Side-chain replacements in a nanobody against an amidotransferase domain

The target is an Asn/Gln amidotransferase domain-containing protein from Bacteroidota.

Target sequence: MRIEDSIDVEFLDTIVKEVVKEFPLKVEQYQNGRTGIVNMLMGEIKSRAKDKFEPRIANELLMQKLPEVVSR

Starting nanobody, numbered sequentially like the target: QVQLVESGGGSAQPGGSLRLSCAVSGSISDNYDLGWFRQAPGKQRELVARIFRFLNRRNYADSVKGRFTISRDNGWNTVYLQSNSLKPEDSAVYYCNVFGILALSESEWDYWGQGTQVTVSS

The predicted pose of the binder on its target:
């Protein structure tokens, strides 16, 4: 089974969308250069995903949804 | 710990093509994006293309969609930017970039190469 085709990817994607939506001030801090705040967001994703957490996929899903960091 | 070396830049005529390469070396985590950025004189550095390693997805700036293709070899030792249908406005220094956050180690990765010049005659 390809990772991108598994039901776990869709489940993780839903969680990542929820976390990004629920923490708009943290997302703003990330965009403004406080990129280490992503660790708090990943911790929340891990907590919600439990045994379905996969750190590489979750990280990529999160990076796809976060805005670009200013002044990169 | 991570080193990025761009190559393949040079001069091209309008409508021509260049293939840029980025040699990636060092011991790196799985939690990162690989991408190409460019900066023209007097302008801000801008994203050109990005590739996600595990989702195998690619994003492009609108200005290059349909003309540029990001790709990589099987071992992720080299990332490429195939730049077709080149225009004078594509002239810039092109940079390879690794960006990622290691969630469990609290480390942040933001590595850049030295850049490779692309010049498209007007």
């Amino acid at each position: 089974m390809r990772i991108e085709d598994s039901i776990d990817v869709e489940f993780l994607d839903t969680i990542v969308k929820e976390v990004v939506k629920e923490f708009p001030l943290k997302v703003e801090q990330y965009q403004n250069g406080r990129t280490g705040i992503v660790n708090m967001l990943m911790g929340e994703i891990k907590s919600r995903a439990k045994d379905k957490f996969e750190p590489r996929i979750a990280n990529e899903l999160l990076m796809q949804k976060l805005p670009e960091v200013v002044s990169r | 710990q991570v080193q990025l070396v761009e190559s393949g830049g040079g001069s091209a005529q309008p409508g021509g093509s260049l293939r840029l390469s980025c040699a990636v070396s060092g011991s790196i985590s799985d939690n990162y994006d690989l991408g190409w950025f460019r900066q023209a004189p007097g302008k801000q550095r801008e994203l050109v293309a990005r590739i996600f390693r595990f989702l195998n997805r690619r994003n492009y700036a609108d200005s290059v969609k349909g003309r540029f293709t990001i790709s990589r070899d099987n071992g992720w030792n080299t990332v490429y930017l195939q730049s077709n249908s080149l225009k004078p406005e594509d002239s810039a220094v092109y940079y390879c970039n690794v960006f990622g956050i290691l969630a469990l180690s609290e480390s942040e990765w933001d590595y850049w190469g030295q850049g490779t010049q692309v010049t498209v005659s007007s």

All structures and outcomes here come from computational prediction, and no affinity has been measured.

The first variant, R53→S in the binder's CDR2, is predicted to diminish binding. R53 hydrogen-bonds through its backbone to the target's E60, and with serine the model cannot place the binder reliably. Serine has the same backbone atoms, so that contact does not explain the loss. The starting design remains the running best.

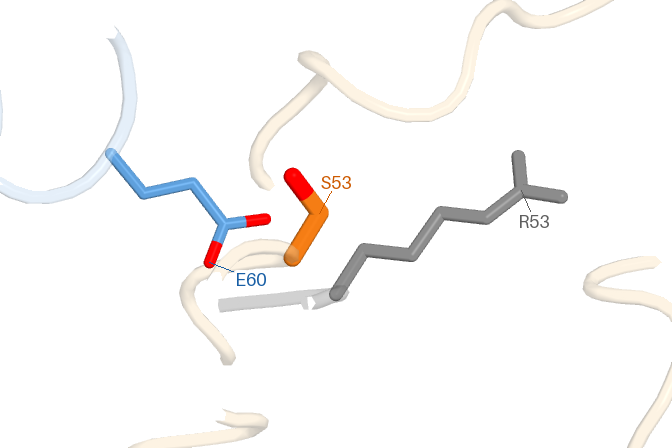
R53→S near the target's E60, overlaid on the earlier pose, with the old side chain gray, the new one orange and target residues blue. Dashes in these pictures mark polar contacts in a single prediction; the text counts only contacts that most of the models share.

R53→D also scores below the running best and leaves the pose uncertain. Aspartate brings a negative charge near the target's E60, but neutral serine fares poorly too. The shared loss of arginine's length or positive charge is therefore a likelier cause than repulsion alone.

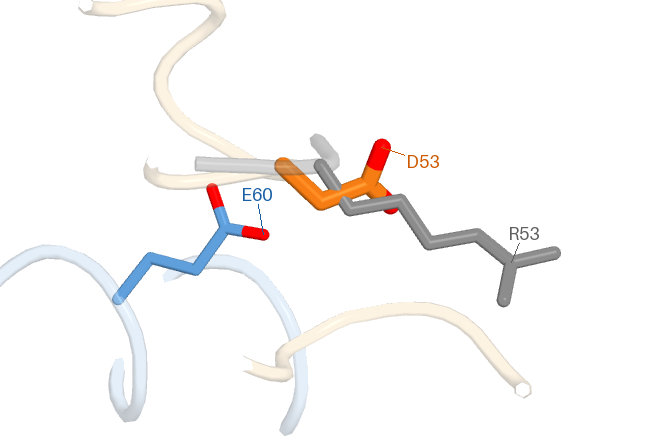
R53→D near the target's E60, overlaid on the earlier pose.

Y32→G + F54→I + R57→T is expected to be a much stronger binder. Position 32 in CDR1 has no consistent target contact with either residue. In CDR2, I54 keeps the phenylalanine's packing against the target's R56 and E60 and its backbone hydrogen bond to E60, while trading the target's I57 for M1. T57 preserves a hydrogen bond to the target's Q64 and now also rests against it. Compact, branched side chains may fit this helix better, although no single replacement can be credited. This variant becomes the running best.

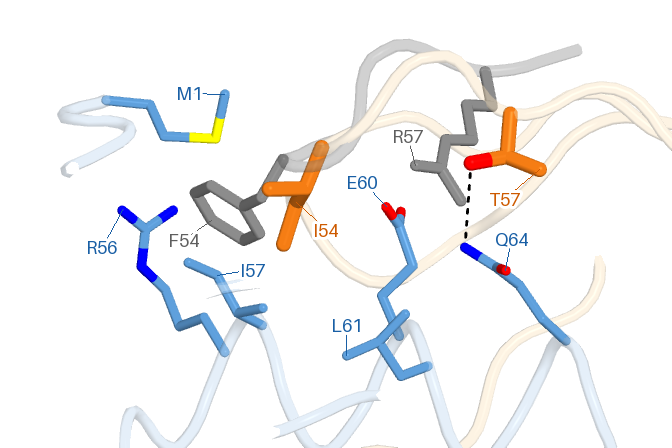
F54→I and R57→T with the target's M1, R56, I57, E60 and Q64.

R50→A + N59→Q + L104→Q scores far below the running best. Alanine gives up R50's salt bridge to the target's E68, and Q104 loses a faint contact with the target's N39. The binder's Q59 gains packing and a hydrogen bond to the backbone of the target's Q64, but the pose shifts. Despite some new contacts elsewhere, the binder's D30 loses its salt bridge to the target's R56, and F99 leaves the target's R72. One new hydrogen bond seems poor compensation for two salt bridges.

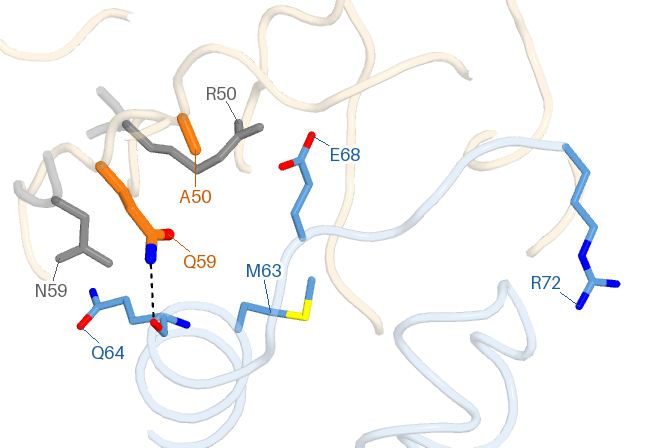
N59→Q and R50→A with the target's M63, Q64, E68 and R72.

A103→F in CDR3 leaves predicted binding about the same. Alanine lies against the target's V38 and M42, whereas phenylalanine meets the target's N39, M42 and F53. Both make a backbone hydrogen bond to the target's N59. The site appears to have room for a ring without rewarding it, and the running best keeps alanine.

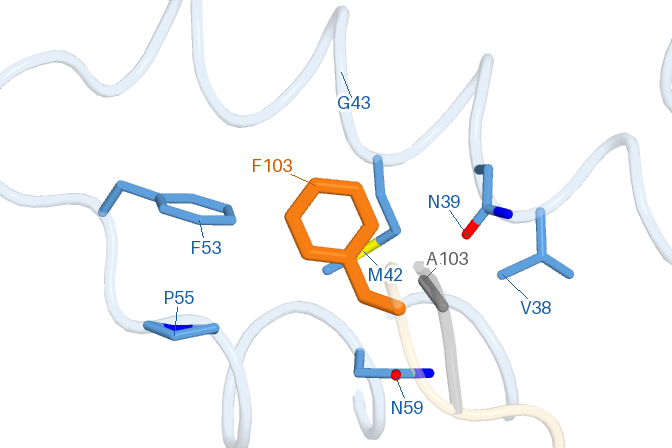
A103→F with the target's V38, N39, M42, F53 and N59.

With N56→G in CDR2, the design scores level with the running best. Asparagine and glycine each only graze the target's E60, suggesting that this side chain contributes little. The replacement is not carried forward.

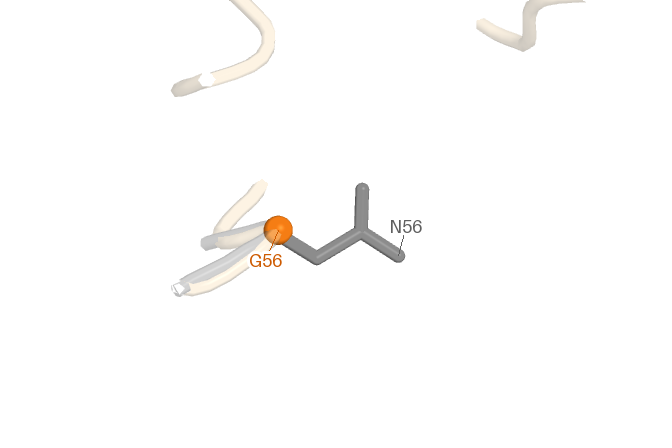
N56→G, with no target residue close enough to be drawn.

D30→N + I54→Y + L102→R is expected to be a weaker binder. Neutral N30 retains only a slight contact with the target's R56, where aspartate forms a salt bridge. Y54 keeps the backbone bond to the target's E60 and packs much as the original phenylalanine does. Position 102 remains at the fringe of the target's N59, and the binder's F99 gains contact with the target's M63. The lost charge pair is a plausible cause, though it is not tested alone.

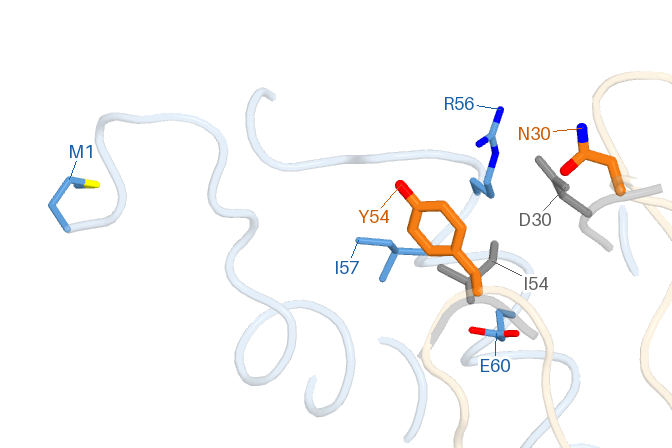
I54→Y and D30→N with the target's M1, R56, I57 and E60.

D30→F + F52→R + I54→V is predicted to diminish binding sharply, and no dependable pose emerges. Phenylalanine cannot reproduce D30's salt bridge to the target's R56. Arginine puts a charge where F52 lies across the target's E60, M63 and Q64, and valine shortens the neighboring contact at position 54. Any of these could contribute.

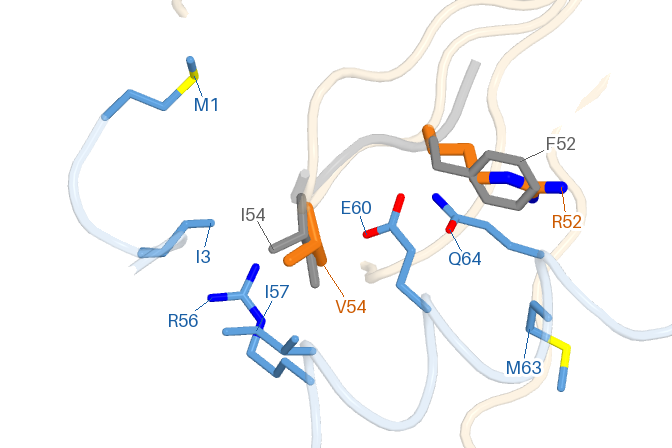
I54→V and F52→R with the target's M1, R56, E60, M63 and Q64.

N97→R + F99→I + A103→S, all in CDR3, scores well below the running best. N97 brushes the target's R72 and F99 lies against it, but neither replacement holds a lasting target contact. S103 hydrogen-bonds to the target's N59 while giving up alanine's packing with V38 and M42. The binder's I101 also leaves the target's Y30 and T35, and the D30 salt bridge disappears. The combination seems to loosen the interface beyond the replaced positions.

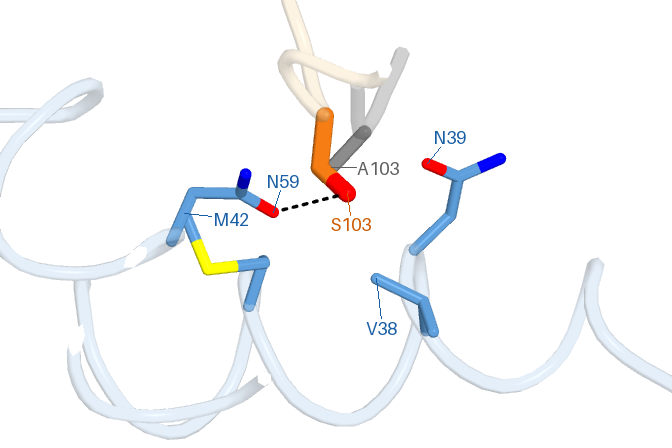
A103→S with the target's V38, N39, M42 and N59.

L102→R alone makes no appreciable difference to predicted binding and is not kept. Leucine has only a glancing contact with the target's N59, and arginine sits near the like-charged R56 of the target without evident cost. This suggests that the earlier loss with D30→N + I54→Y + L102→R owes more to the other two replacements.

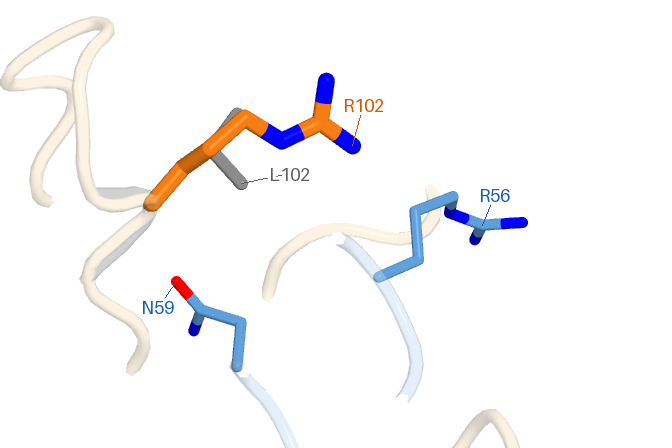
L102→R with the target's R56 and N59.

N31→L in CDR1 is expected to bind about as well as the running best, which stays unchanged. Asparagine lightly touches the target's R56 and N59, while leucine makes no regular contact. Those marginal interactions appear dispensable in this design.

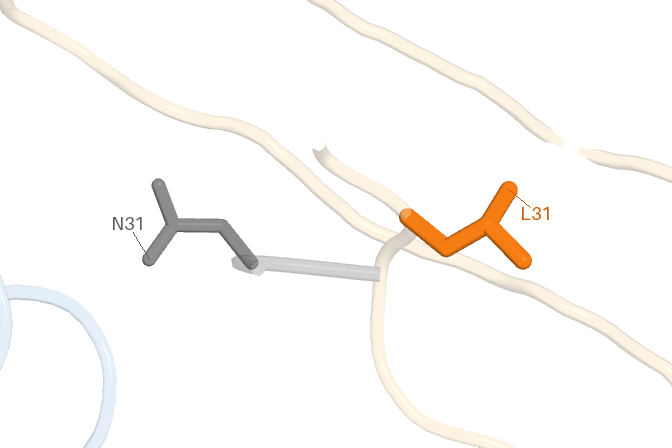
N31→L, with the old binder overlaid on the new pose and no target residue close enough to be drawn.

R50→G + I54→V + I101→P is expected to be a much weaker binder, and its position on the target is unresolved. Glycine removes the salt bridge to the target's E68, and valine again trims position 54. I101 lies against the target's Y30, T35 and V38 and forms a backbone hydrogen bond to the target's N59. Proline lacks an amide hydrogen and restricts the backbone, so it could disturb both interactions, but its share of the loss is unknown.

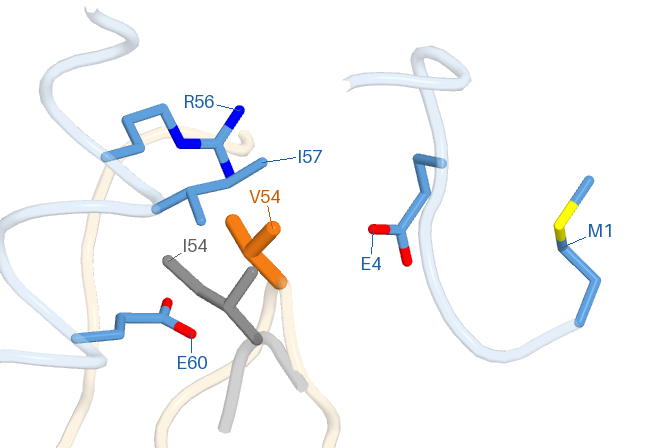
I54→V with the target's M1, R56, I57 and E60.

F99→L by itself is predicted to diminish binding greatly, with no trustworthy pose remaining. F99 rests against the target's R72, and an aromatic face can interact favorably with arginine's flat, positively charged end. Leucine, like the isoleucine tried earlier, is hydrophobic but has no ring. The position probably needs aromatic shape as well as nonpolar bulk.

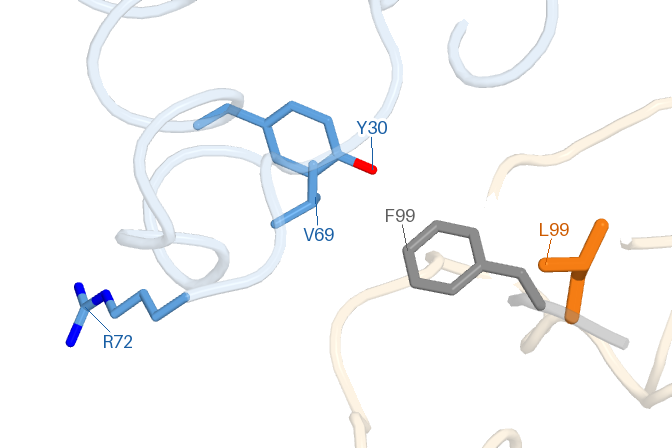
F99→L with the target's Y30, V69 and R72.

D30→Y + T57→G + L104→N falls far below the running best in the predictions, and the model settles on no pose. Tyrosine removes the charge that pairs with the target's R56, while glycine removes the side chain that meets the target's Q64. L104 has only a slight contact with the target's N39 to lose. Every variant lacking D30 fares worse, though each carries other replacements.

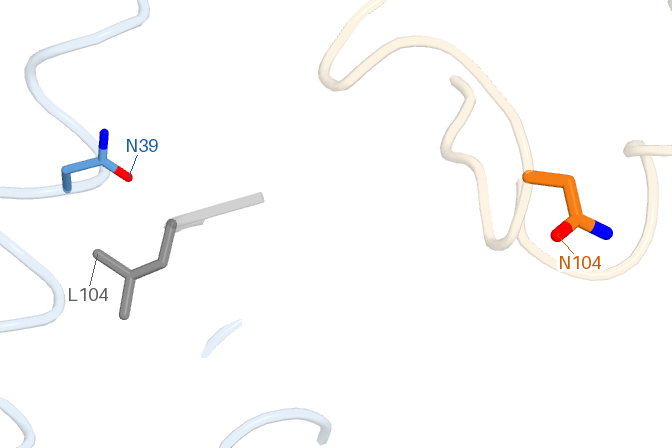
L104→N near the target's N39, overlaid on the earlier pose.

For L55→K in CDR2, the prediction is a large drop in binding, with no reliable placement. Leucine nestles among the target's V9, L61 and E60 and makes a backbone hydrogen bond to E60. Although acidic target residues lie nearby, lysine probably pays too much to bring its charge into this partly hydrophobic site.

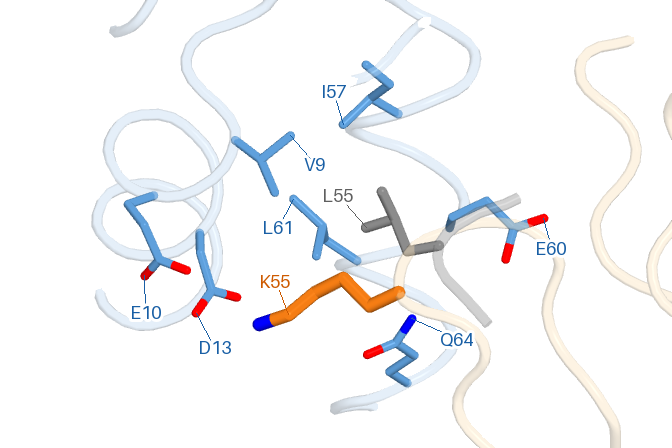
L55→K with the target's V9, E10, D13, E60 and L61.

I54→L + F99→L + I101→L scores far below the running best and has no well-defined pose. Two replacements only move a side-chain branch, at the contacts with the target's M1, R56 and E60 and with its Y30, T35 and V38. Because F99→L alone already causes a large predicted loss, this variant says little about either isoleucine.

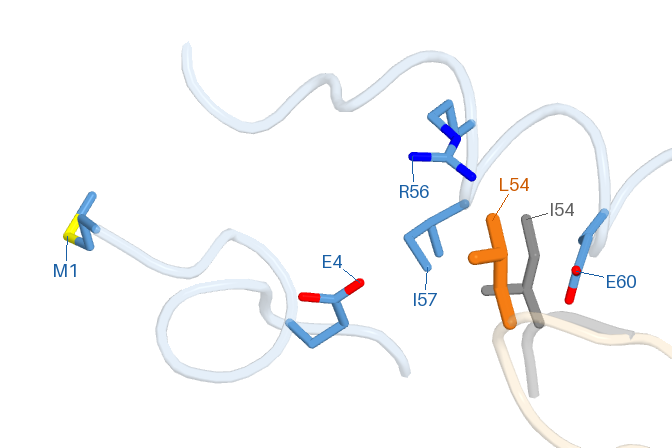
I54→L with the target's M1, R56, I57 and E60.

D33→I in CDR1 is predicted to boost binding. Aspartate sits close to the target's E60, bringing two negative charges together, whereas isoleucine packs against the target's M63. The binder's F99 also reaches M63, and N31 gains a hydrogen bond to the backbone of the target's R56. The gain probably combines relief of repulsion with a better nonpolar surface for the methionine. This variant becomes the running best.

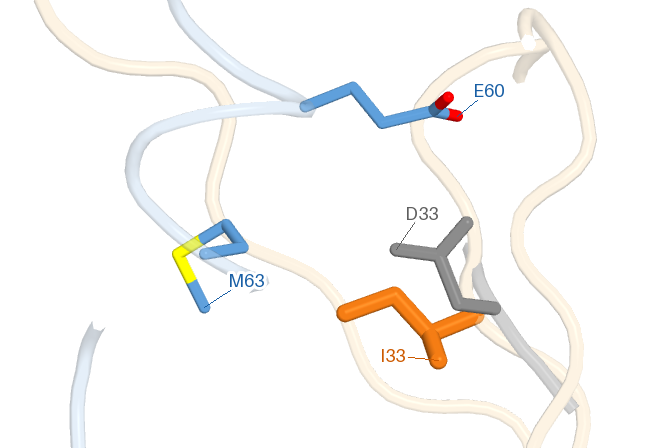
D33→I with the target's E60 and M63.

R50→D is expected to be a far weaker binder than this running best, and its pose cannot be assigned with confidence. R50 forms a salt bridge to the target's E68 and a hydrogen bond to the backbone of the target's Q64. Aspartate can reproduce neither and may repel E68. The poor results of the combinations containing alanine or glycine here also fit a need for arginine's reach and charge.

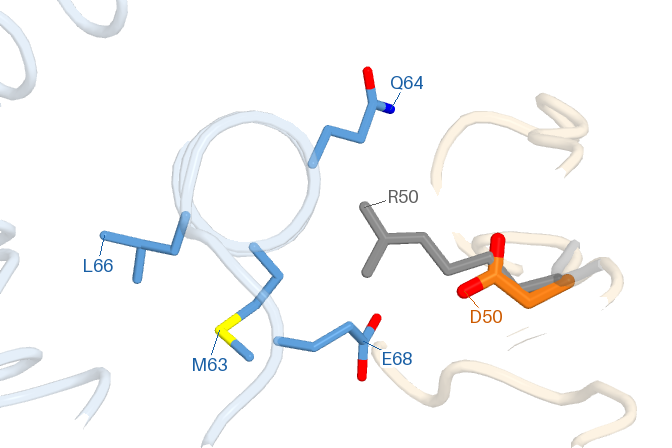
R50→D with the target's M63, Q64, L66 and E68, overlaid on the earlier pose.

The best design overall carries Y32→G + D33→I + F54→I + R57→T. It scores far above the starting nanobody, and its interface is predicted with confidence.

Final sequence: QVQLVESGGGSAQPGGSLRLSCAVSGSISDNGILGWFRQAPGKQRELVARIFRILNTRNYADSVKGRFTISRDNGWNTVYLQSNSLKPEDSAVYYCNVFGILALSESEWDYWGQGTQVTVSS

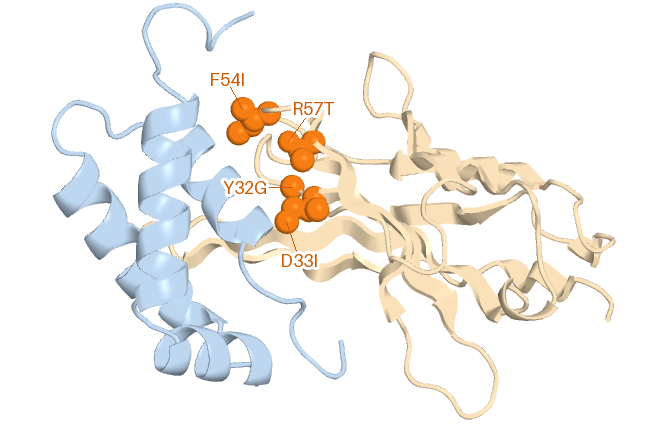
The final complex, with the target pale blue, the binder pale orange and side chains that differ from the start as orange spheres.

The predictions favor a binder that covers the target's helix from R56 to Q64 and complements the charges on either side. Single replacements give the clearest support for a long, positive R50 facing the target's E68, a hydrophobic L55 beside its V9 and L61, an aromatic F99 against its R72, and a nonpolar I33 against its M63. Arginine is also preferred at binder position 53, for reasons the contacts leave unclear.

Combined replacements suggest, less firmly, keeping an acidic D30 for the target's R56, F52 and I54 along the helix, a small polar T57 for its Q64, and I101 against its Y30, T35 and V38. The binder's D110 and W112 also meet the target's R72, but are never varied. Binder positions 31, 56, 102 and 103 each tolerate one replacement without predicted gain. The predictions discourage acids near the target's E60 or E68, a charge at binder position 55, and loss of the ring at binder position 99.